Side-chain swaps in a minibinder against a Mucilaginibacter endonuclease

Our target is a DNA/RNA non-specific endonuclease from Mucilaginibacter, possibly just one domain of it.

Target sequence: MKNGSTTLISAHFNDTLKRLYTIFFDCTQDYSDDIYGRAARVAFVFGKSTSSTSLRNQGRMRQFLGAFKDQPEYVGYDKGHFIAHSIDGQIDQNLYPQLKELNRGLSPQGKLFRSMERYLLKNEGLFYFVRPVYNDLTWIPDQIDFGIFTKQRGLILNRFNNRP

Starting minibinder: MKELYDKLKQLYEIAEDLLESADKKIKKKLKKVKKELKKMMKKVKKAAEDDKEMIKKVKSFIPQVQIAILKIILEMIREKERENQ

The predicted pose of the binder on its target:
């Protein structure tokens, strides 16, 4: 990967005028021709925390990436969200194969991941980001960088392993 | 036009939040981004709602700012990673 390469940053603005966040997509590969005609992996998300709640769309969640029980490559993974539930989770590409321990808060790193999400829910108006790091051409990030900008402690940054 | 202004304001607020966590070098970059956002916000606020030329300018400007902010965040991540070695 090039140092700050423009190929890493191809912005598709997803209903940008009313959203509280910005999503950058990696458009160097075309992964599927789903309901959007083109799908690209999320390369970076940033935004501000909010307490608004959106209804989960179970039908769209099943369509994007398919049912994991039928796909051996997703054993051990849940459909997780890059953008926490406090931000609109209606964007299909906001879903990714997230290691079950992270999604469910089951390991030391899973508990830390969950605590960062809870911190954002309790503290509205904080700037944060989520950055998947991919090591192959699949939909599965190898790592997730999760950062929260706080006034008291500065940047809280944790890197999470998303492979077994 | 109103929605474009709201997006500029959102980006301005994000730049302000980043300043609190930034070192001296990054603060300089963020202050430049804030200045450019403020200038565009003033222009947009004075423009007619249907000013096609201004709408075109703002729509091309917003992605440039978003990319600048992304590059700054990536720089902050690399700095934090060095601290955590």
């Amino acid at each position: 990967m090039k140092n700050g390469s423009t190929t890493l940053i191809s912005a598709h603005f997803n209903d940008t005028l009313k959203r509280l966040y910005t999503i950058f997509f990696d458009c160097t590969q075309d992964y599927s021709d789903d309901i959007y005609g083109r799908a690209a992996r999320v390369a970076f998300v940033f935004g501000k925390s909010t307490s608004s709640t959106s209804l989960r769309n179970q039908g769209r969640m099943r369509q994007f990436l398919g049912a994991f029980k039928d796909q051996p490559e997703y054993v051990g993974y849940d459909k997780g969200h890059f953008i926490a539930h406090s931000i609109d989770g209606q964007i299909d590409q906001n879903l990714y194969p997230q290691l079950k321990e992270l999604n469910r808060g089951l390991s030391p790193q899973g508990k830390l991941f969950r605590s960062m999400e809870r911190y954002l829910l309790k503290n509205e108006g904080l700037f944060y980001f989520v950055r998947p790091v991919y090591n192959d051409l699949t939909w599965i990030p190898d790592q997730i960088d999760f950062g929260i900008f706080t006034k008291q402690r500065g940047l809280i940054l944790n890197r999470f392993n998303n492979r077994p | 036009m109103k929605e474009l202004y709201d997006k500029l304001k959102q980006l301005y607020e994000i730049a302000e939040d980043l300043l609190e966590s930034a070192d001296k070098k990054i603060k300089k970059k963020l202050k430049k981004v804030k200045k450019e956002l403020k200038k565009m916000m003033k222009k947009v606020k004075k423009a007619a709602e249907d000013d096609k030329e201004m709408i075109k300018k703002v729509k091309s400007f917003i992605p440039q700012v978003q990319i600048a902010i992304l590059k700054i965040i990536l720089e902050m991540i690399r700095e934090k990673e060095r601290e955590n070695q």

Every structure and outcome here is a computed prediction, and none is a laboratory measurement.

We begin by swapping the binder's glutamate 13 to arginine and leucine 18 to glutamine. Glu13 forms a salt bridge with target Lys48, while Leu18 rests against target Phe127 and Phe149. Predicted binding is about the same, so the starting design remains our baseline. Arg13 only grazes Lys48, and Gln18 keeps both rings as neighbours, which suggests the salt bridge is dispensable.

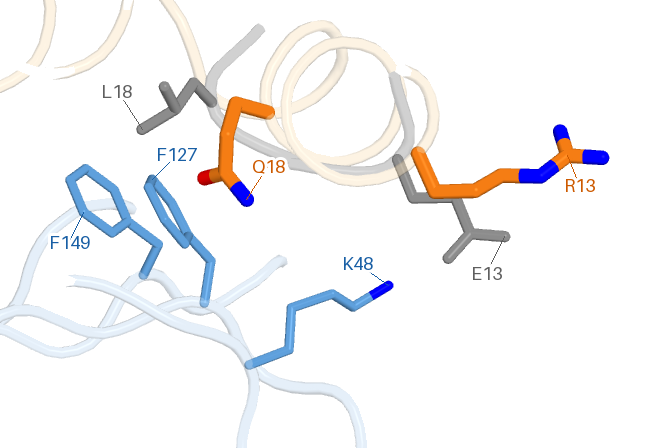
Leucine 18 to glutamine and glutamate 13 to arginine, with old side chains gray, new ones orange, and target Lys48, Phe127 and Phe149 blue. The close-ups each come from a single predicted structure, whose polar contacts are dashed; only those that persist from model to model count as bonds in the text.

Now take glutamate 20 to glutamine, where the binder has a salt bridge to target Lys151. This variant is predicted to bind much like the baseline, which stays. Gln20 has no lasting contact, and binder Gln66 picks up target Phe46. This charge pair, too, appears to add little.

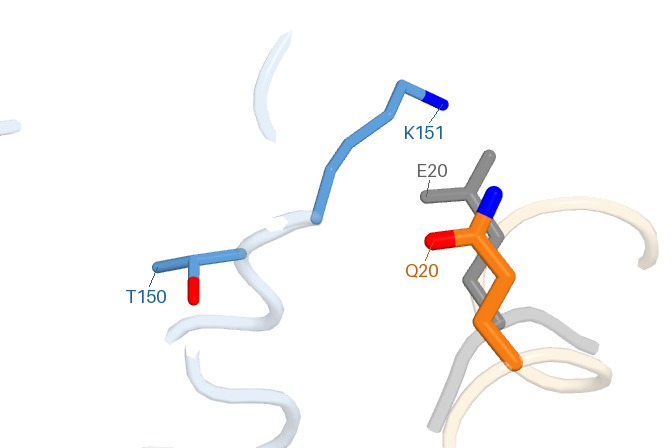
Glutamate 20 to glutamine, beside target Thr150 and Lys151.

Next come glutamine 10 to methionine and aspartate 17 to asparagine. Gln10 leans on target Leu20, and Asp17 pairs with target Lys48. Predicted binding hardly moves, and we keep neither swap. Met10 still meets Leu20, while Asn17 trades the salt bridge for contact with target Phe127, perhaps an even exchange.

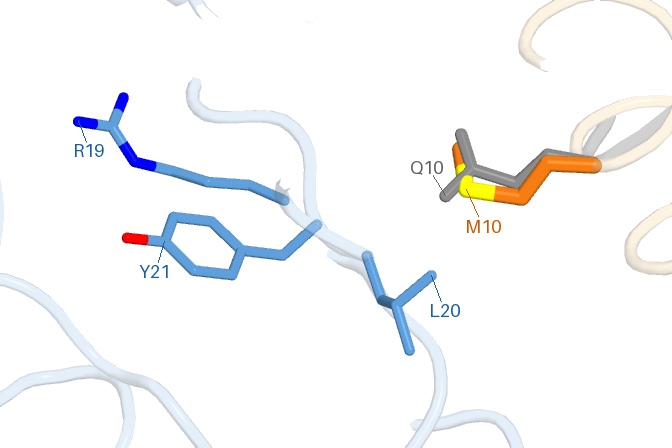
Glutamine 10 to methionine, with target Arg19, Leu20 and Tyr21.

What about glutamine 10 to histidine with serine 21 to alanine? The old residues touch target Leu20 and Phe149, respectively. The pair is predicted to bind about as well as the baseline, so we leave it. Ala21 stays on Phe149. His10 adds a hydrogen bond to the Leu20 backbone and reaches target Lys48, with no evident benefit.

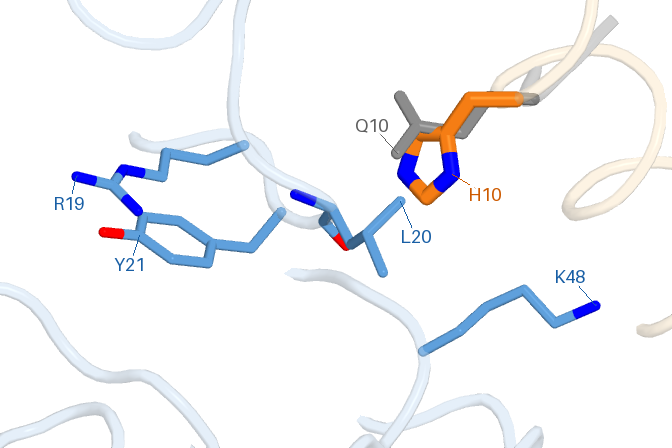
Glutamine 10 to histidine, with target Arg19, Leu20, Tyr21 and Lys48.

Consider isoleucine 14 to methionine in the binder's first helix, with leucine 70 to alanine in its third. Ile14 lies against target Phe46 and Phe127, and Leu70 against target Ile9, Phe24 and Phe44. This variant is predicted to bind better and becomes the baseline. Met14 keeps both rings and extends to target Gly47 and Lys48, while Ala70 meets Phe24, Phe44 and Phe46. Methionine's longer, flexible chain may follow the target's strand more closely, or removing the branched leucine may ease the fit. We cannot separate the two.

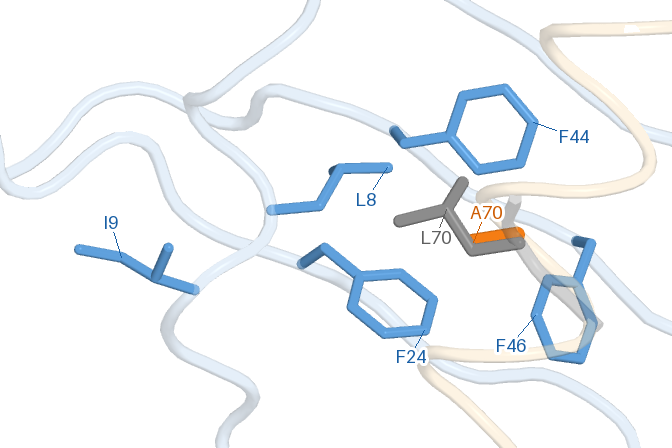
Leucine 70 to alanine, among target Leu8, Ile9, Phe24, Phe44 and Phe46.

From there, we swap leucine 74 to methionine and isoleucine 77 to tyrosine. Leu74 touches target Leu8, Phe44 and Arg131, and Ile77 touches target Phe129 and Leu157. The prediction is worse binding, so both are dropped. Met74 keeps Phe44 but loses its other two partners. Tyr77 leaves Phe129 and hydrogen-bonds to target Asp145 and Arg159. Those polar bonds may not repay the lost nonpolar packing.

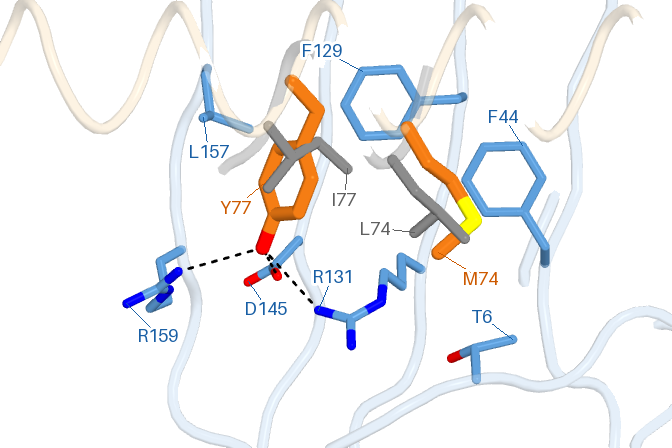
Isoleucine 77 to tyrosine and leucine 74 to methionine, with target Phe44, Phe129, Arg131, Asp145 and Arg159.

Another variant takes glutamine 66 to aspartate and leucine 74 to aspartate. Gln66 hydrogen-bonds to target Thr22 and touches target Phe24 and Phe46, while Leu74 sits as before. It is predicted to bind worse, and the baseline stands. Asp66 loses the hydrogen bond, and Asp74 exchanges its packing for a salt bridge with target Arg131. Stripping water from carboxylates beside aromatic rings is probably costly.

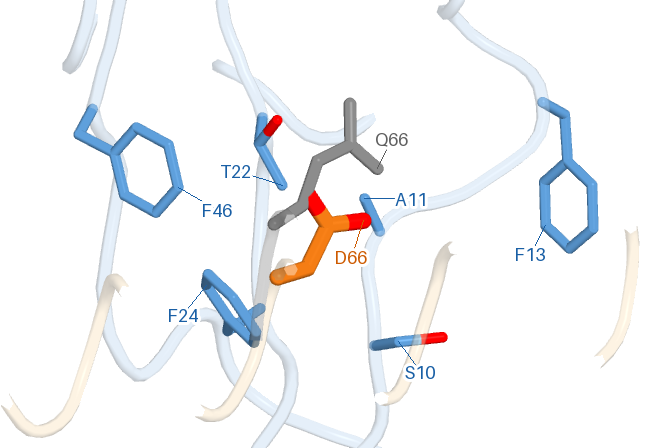
Glutamine 66 to aspartate, near target Phe13, Thr22, Phe24 and Phe46.

Now we pair lysine 7 to arginine with isoleucine 73 to phenylalanine. Lys7 hydrogen-bonds to the target backbone at Thr16 and Arg19, and Ile73 nestles among target Phe44, Phe46, Phe127 and Phe129. Predicted binding gets worse, and we set the pair aside. Phe73 adds target Tyr128 and Phe149, but Arg7 loses the backbone bonds, and other first-helix contacts disappear. The bulky ring may displace that helix, though either swap could be responsible.

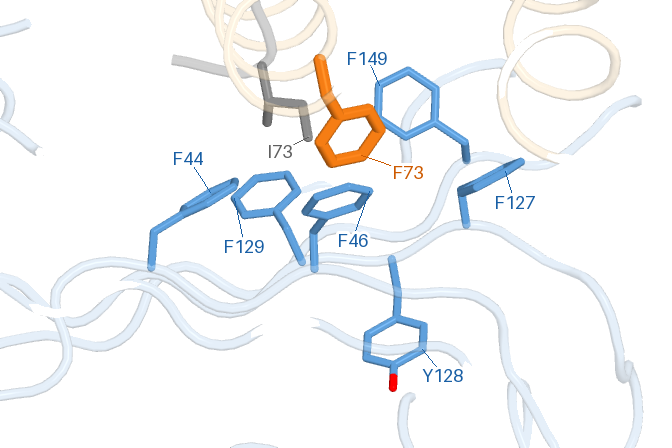
Isoleucine 73 to phenylalanine, among target Phe44, Phe46, Phe127, Phe129 and Phe149.

Here is a single swap, lysine 80 to arginine, where the binder lies along target Leu155 and Leu157. The result is predicted to bind better, and we carry it forward. Arg80 retains both leucines and hydrogen-bonds to the Leu155 backbone. Its longer reach and broad guanidinium group plausibly make that bond easier to hold.

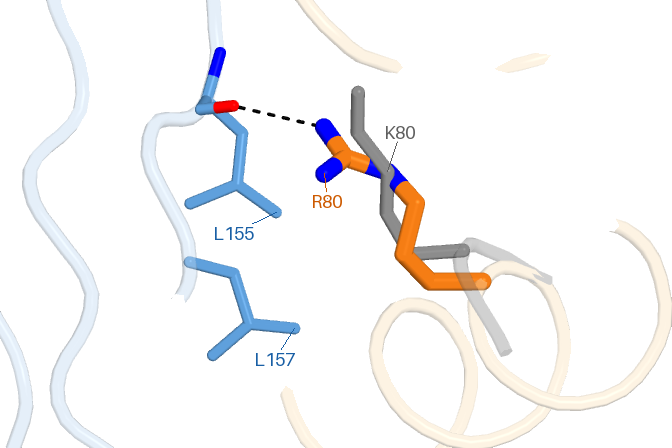
Lysine 80 to arginine, beside target Leu155 and Leu157.

Then come glutamine 66 to threonine and isoleucine 73 to leucine. Gln66 now hydrogen-bonds to target Asp15 and Thr22, and Ile73 occupies its phenylalanine cluster. This combination is predicted to bind worse and is discarded. Leu73 keeps the cluster and adds target Phe149, but Thr66 makes neither hydrogen bond, possibly because it is too short.

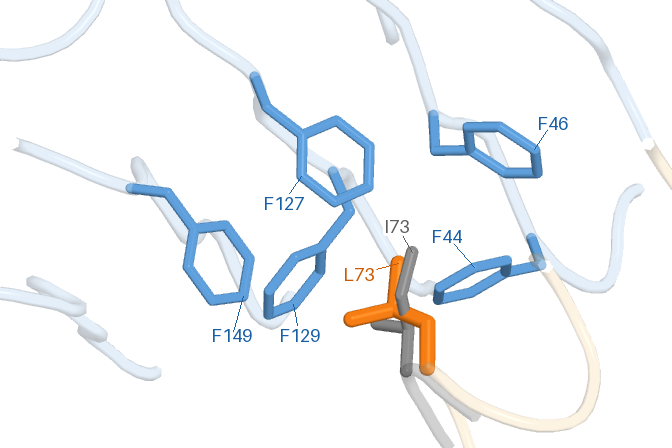
Isoleucine 73 to leucine, with target Phe44, Phe46, Phe127, Phe129 and Phe149.

What does leucine 74 to methionine do alone? Leu74 still contacts target Leu8, Phe44 and Arg131. Predicted binding is essentially unchanged, so leucine stays. Met74 holds only Phe44, which seems to suffice. That points toward Tyr77 as the trouble in the earlier pair, although the baseline has since changed.

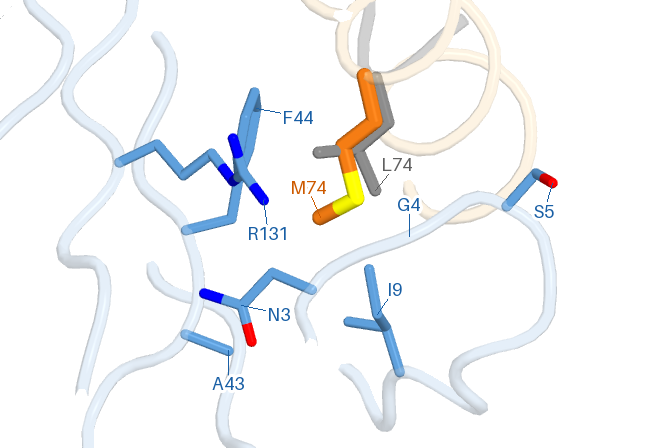
Leucine 74 to methionine, with target Ile9, Ala43, Phe44 and Arg131.

We turn to alanine 70 to leucine with isoleucine 73 to glutamine. Ala70 touches target Leu8, Phe24, Phe44 and Phe46, next to the cluster around Ile73. The variant is predicted to bind far worse, and we reject it. No reliable bound arrangement emerges, so there are no contacts to read. Since the starting design accommodates Leu70, the likelier cause is a polar amide buried among phenylalanines.

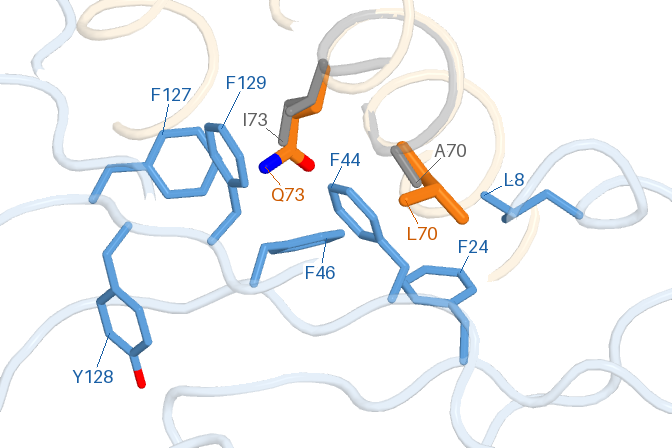
Isoleucine 73 to glutamine and alanine 70 to leucine, overlaid on the baseline's pose, with target Phe24, Phe44, Phe46, Phe127 and Phe129.

Now try leucine 18 to isoleucine with alanine 70 to lysine. Leu18 rests on target Phe127 and Phe149, and Ala70 has the neighbours just described. Better binding is predicted, and both swaps enter the baseline. Ile18 keeps the same rings, while Lys70 touches only target Phe24 and Phe44. Lysine may lay its hydrocarbon stem across them with its charge in water, but the contacts do not explain the gain.

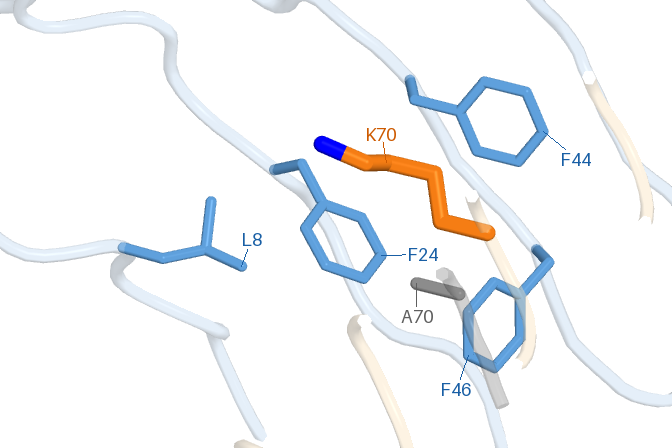
Alanine 70 to lysine, with target Leu8, Phe24, Phe44 and Phe46.

Next are lysine 7 to asparagine and isoleucine 77 to phenylalanine. In this baseline Lys7 has no stable partner, and Ile77 touches target Phe129 and Asp145. The pair is predicted to bind far worse, so neither survives. Asn7 also lacks a partner, while Phe77 leaves Phe129 and lies against target Asp145, Leu157 and Arg159. This echoes tyrosine, suggesting that a ring cannot fit where isoleucine does.

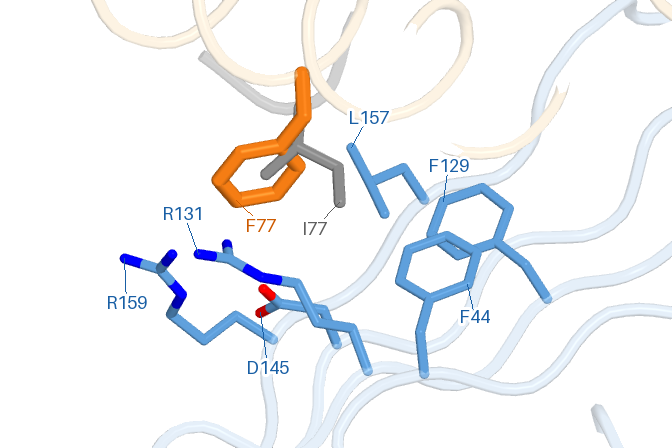
Isoleucine 77 to phenylalanine, with target Phe129, Asp145, Leu157 and Arg159.

Suppose we swap lysine 7 to arginine and glutamine 66 to histidine. Lys7 is still unengaged, and Gln66 hydrogen-bonds to target Thr22. The prediction is for worse binding, and the baseline holds. Arg7 bonds to the target backbone at Thr16 and Arg19, but His66 touches Thr22 without a hydrogen bond, and binder Ile73 loses target Phe46. Every replacement of Gln66 so far loses that bond, a plausible common cause, though none comes alone.

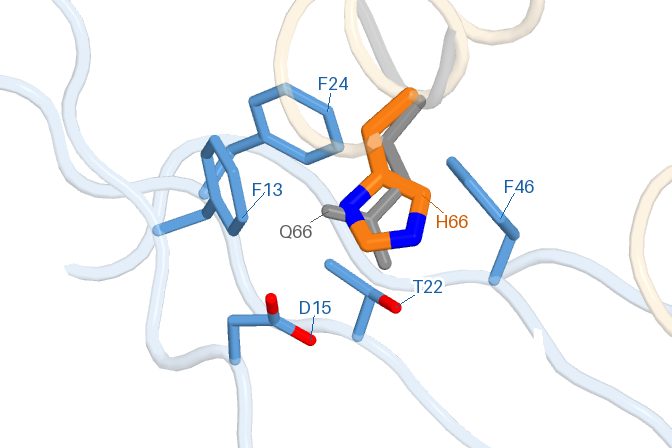
Glutamine 66 to histidine, with the old binder overlaid on the new pose, near target Asp15, Thr22, Phe24 and Phe46.

Take lysine 70 to histidine by itself, where the binder lies across target Phe24 and Phe44. It is predicted to bind worse, so we keep lysine. His70 touches the same rings, leaving no clear explanation. A rigid ring may simply adapt less well than a flexible chain.

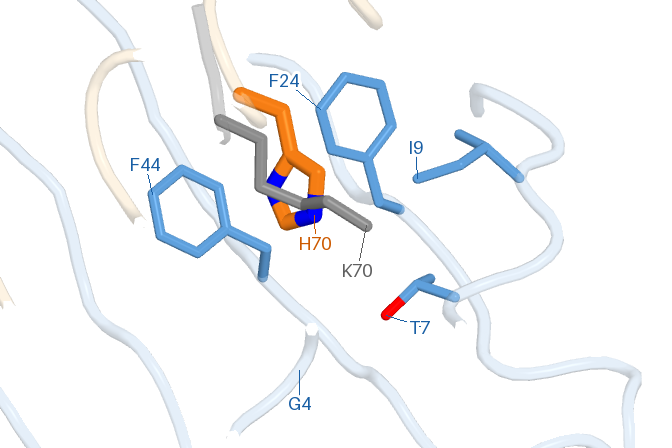
Lysine 70 to histidine, with target Ile9, Phe24 and Phe44.

Now combine leucine 4 to tyrosine, isoleucine 55 to lysine, lysine 59 to phenylalanine and isoleucine 73 to leucine. Of the old residues, only Ile73 steadily touches the target, in its phenylalanine cluster. This variant is predicted to bind better, and all four swaps are kept. Tyr4 meets target Leu17, Leu73 adds target Phe149, and binder Ile77 gains target Phe44 and Arg131. Lys55 and Phe59 find no lasting partners. Broader packing may explain the gain, but no single swap can take the credit.

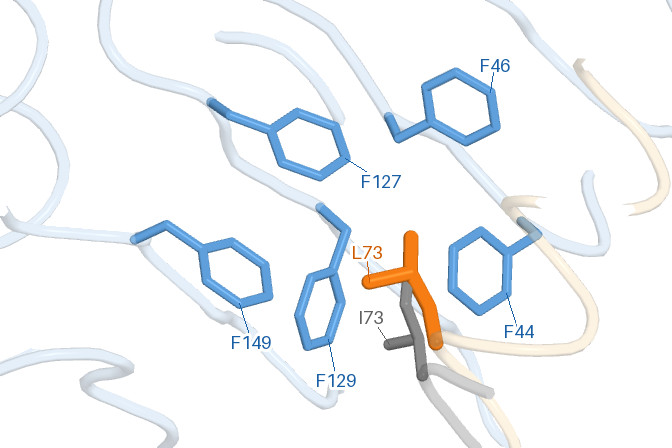
Isoleucine 73 to leucine, amid target Phe44, Phe46, Phe127, Phe129 and Phe149.

That gives our best design, confidently modelled and predicted to bind far better than the start: MKEYYDKLKQLYEMAEDILESADKKIKKKLKKVKKELKKMMKKVKKAAEDDKEMKKKVFSFIPQVQIAIKKILLEMIRERERENQ

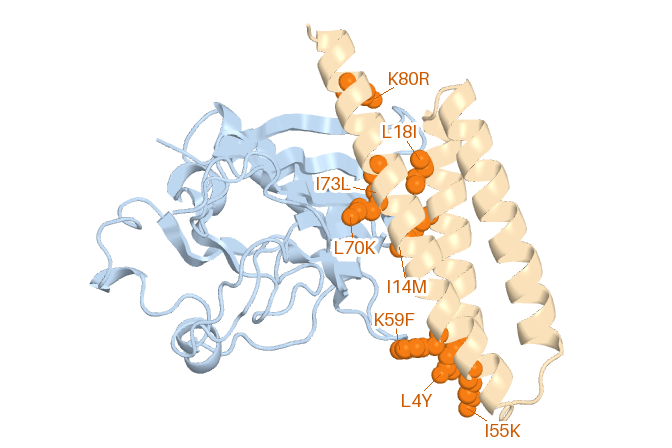
The final complex, with the target pale blue, the binder pale orange, and side chains that differ from the start as orange spheres.

So what does this target want? The predictions favor aliphatic side chains against its phenylalanine-rich strands: the binder's Met14 and Ile18 on the first helix, and Leu73, Leu74 and Ile77 on the third, with methionine tolerated at 74. Around that core, they favor glutamine at 66 bonding to target Thr22, arginine at 80 bonding to the backbone of target Leu155, and lysine over histidine at 70. Only those last two preferences rest on single swaps.

The first helix's salt bridges appear expendable. The predictions argue against aromatic rings at binder position 77, glutamine or phenylalanine at 73, and aspartate at 66 and 74, though each of these comes with a companion swap. Overall, they favor preserving the fit of the nonpolar core over gaining new contacts at its expense.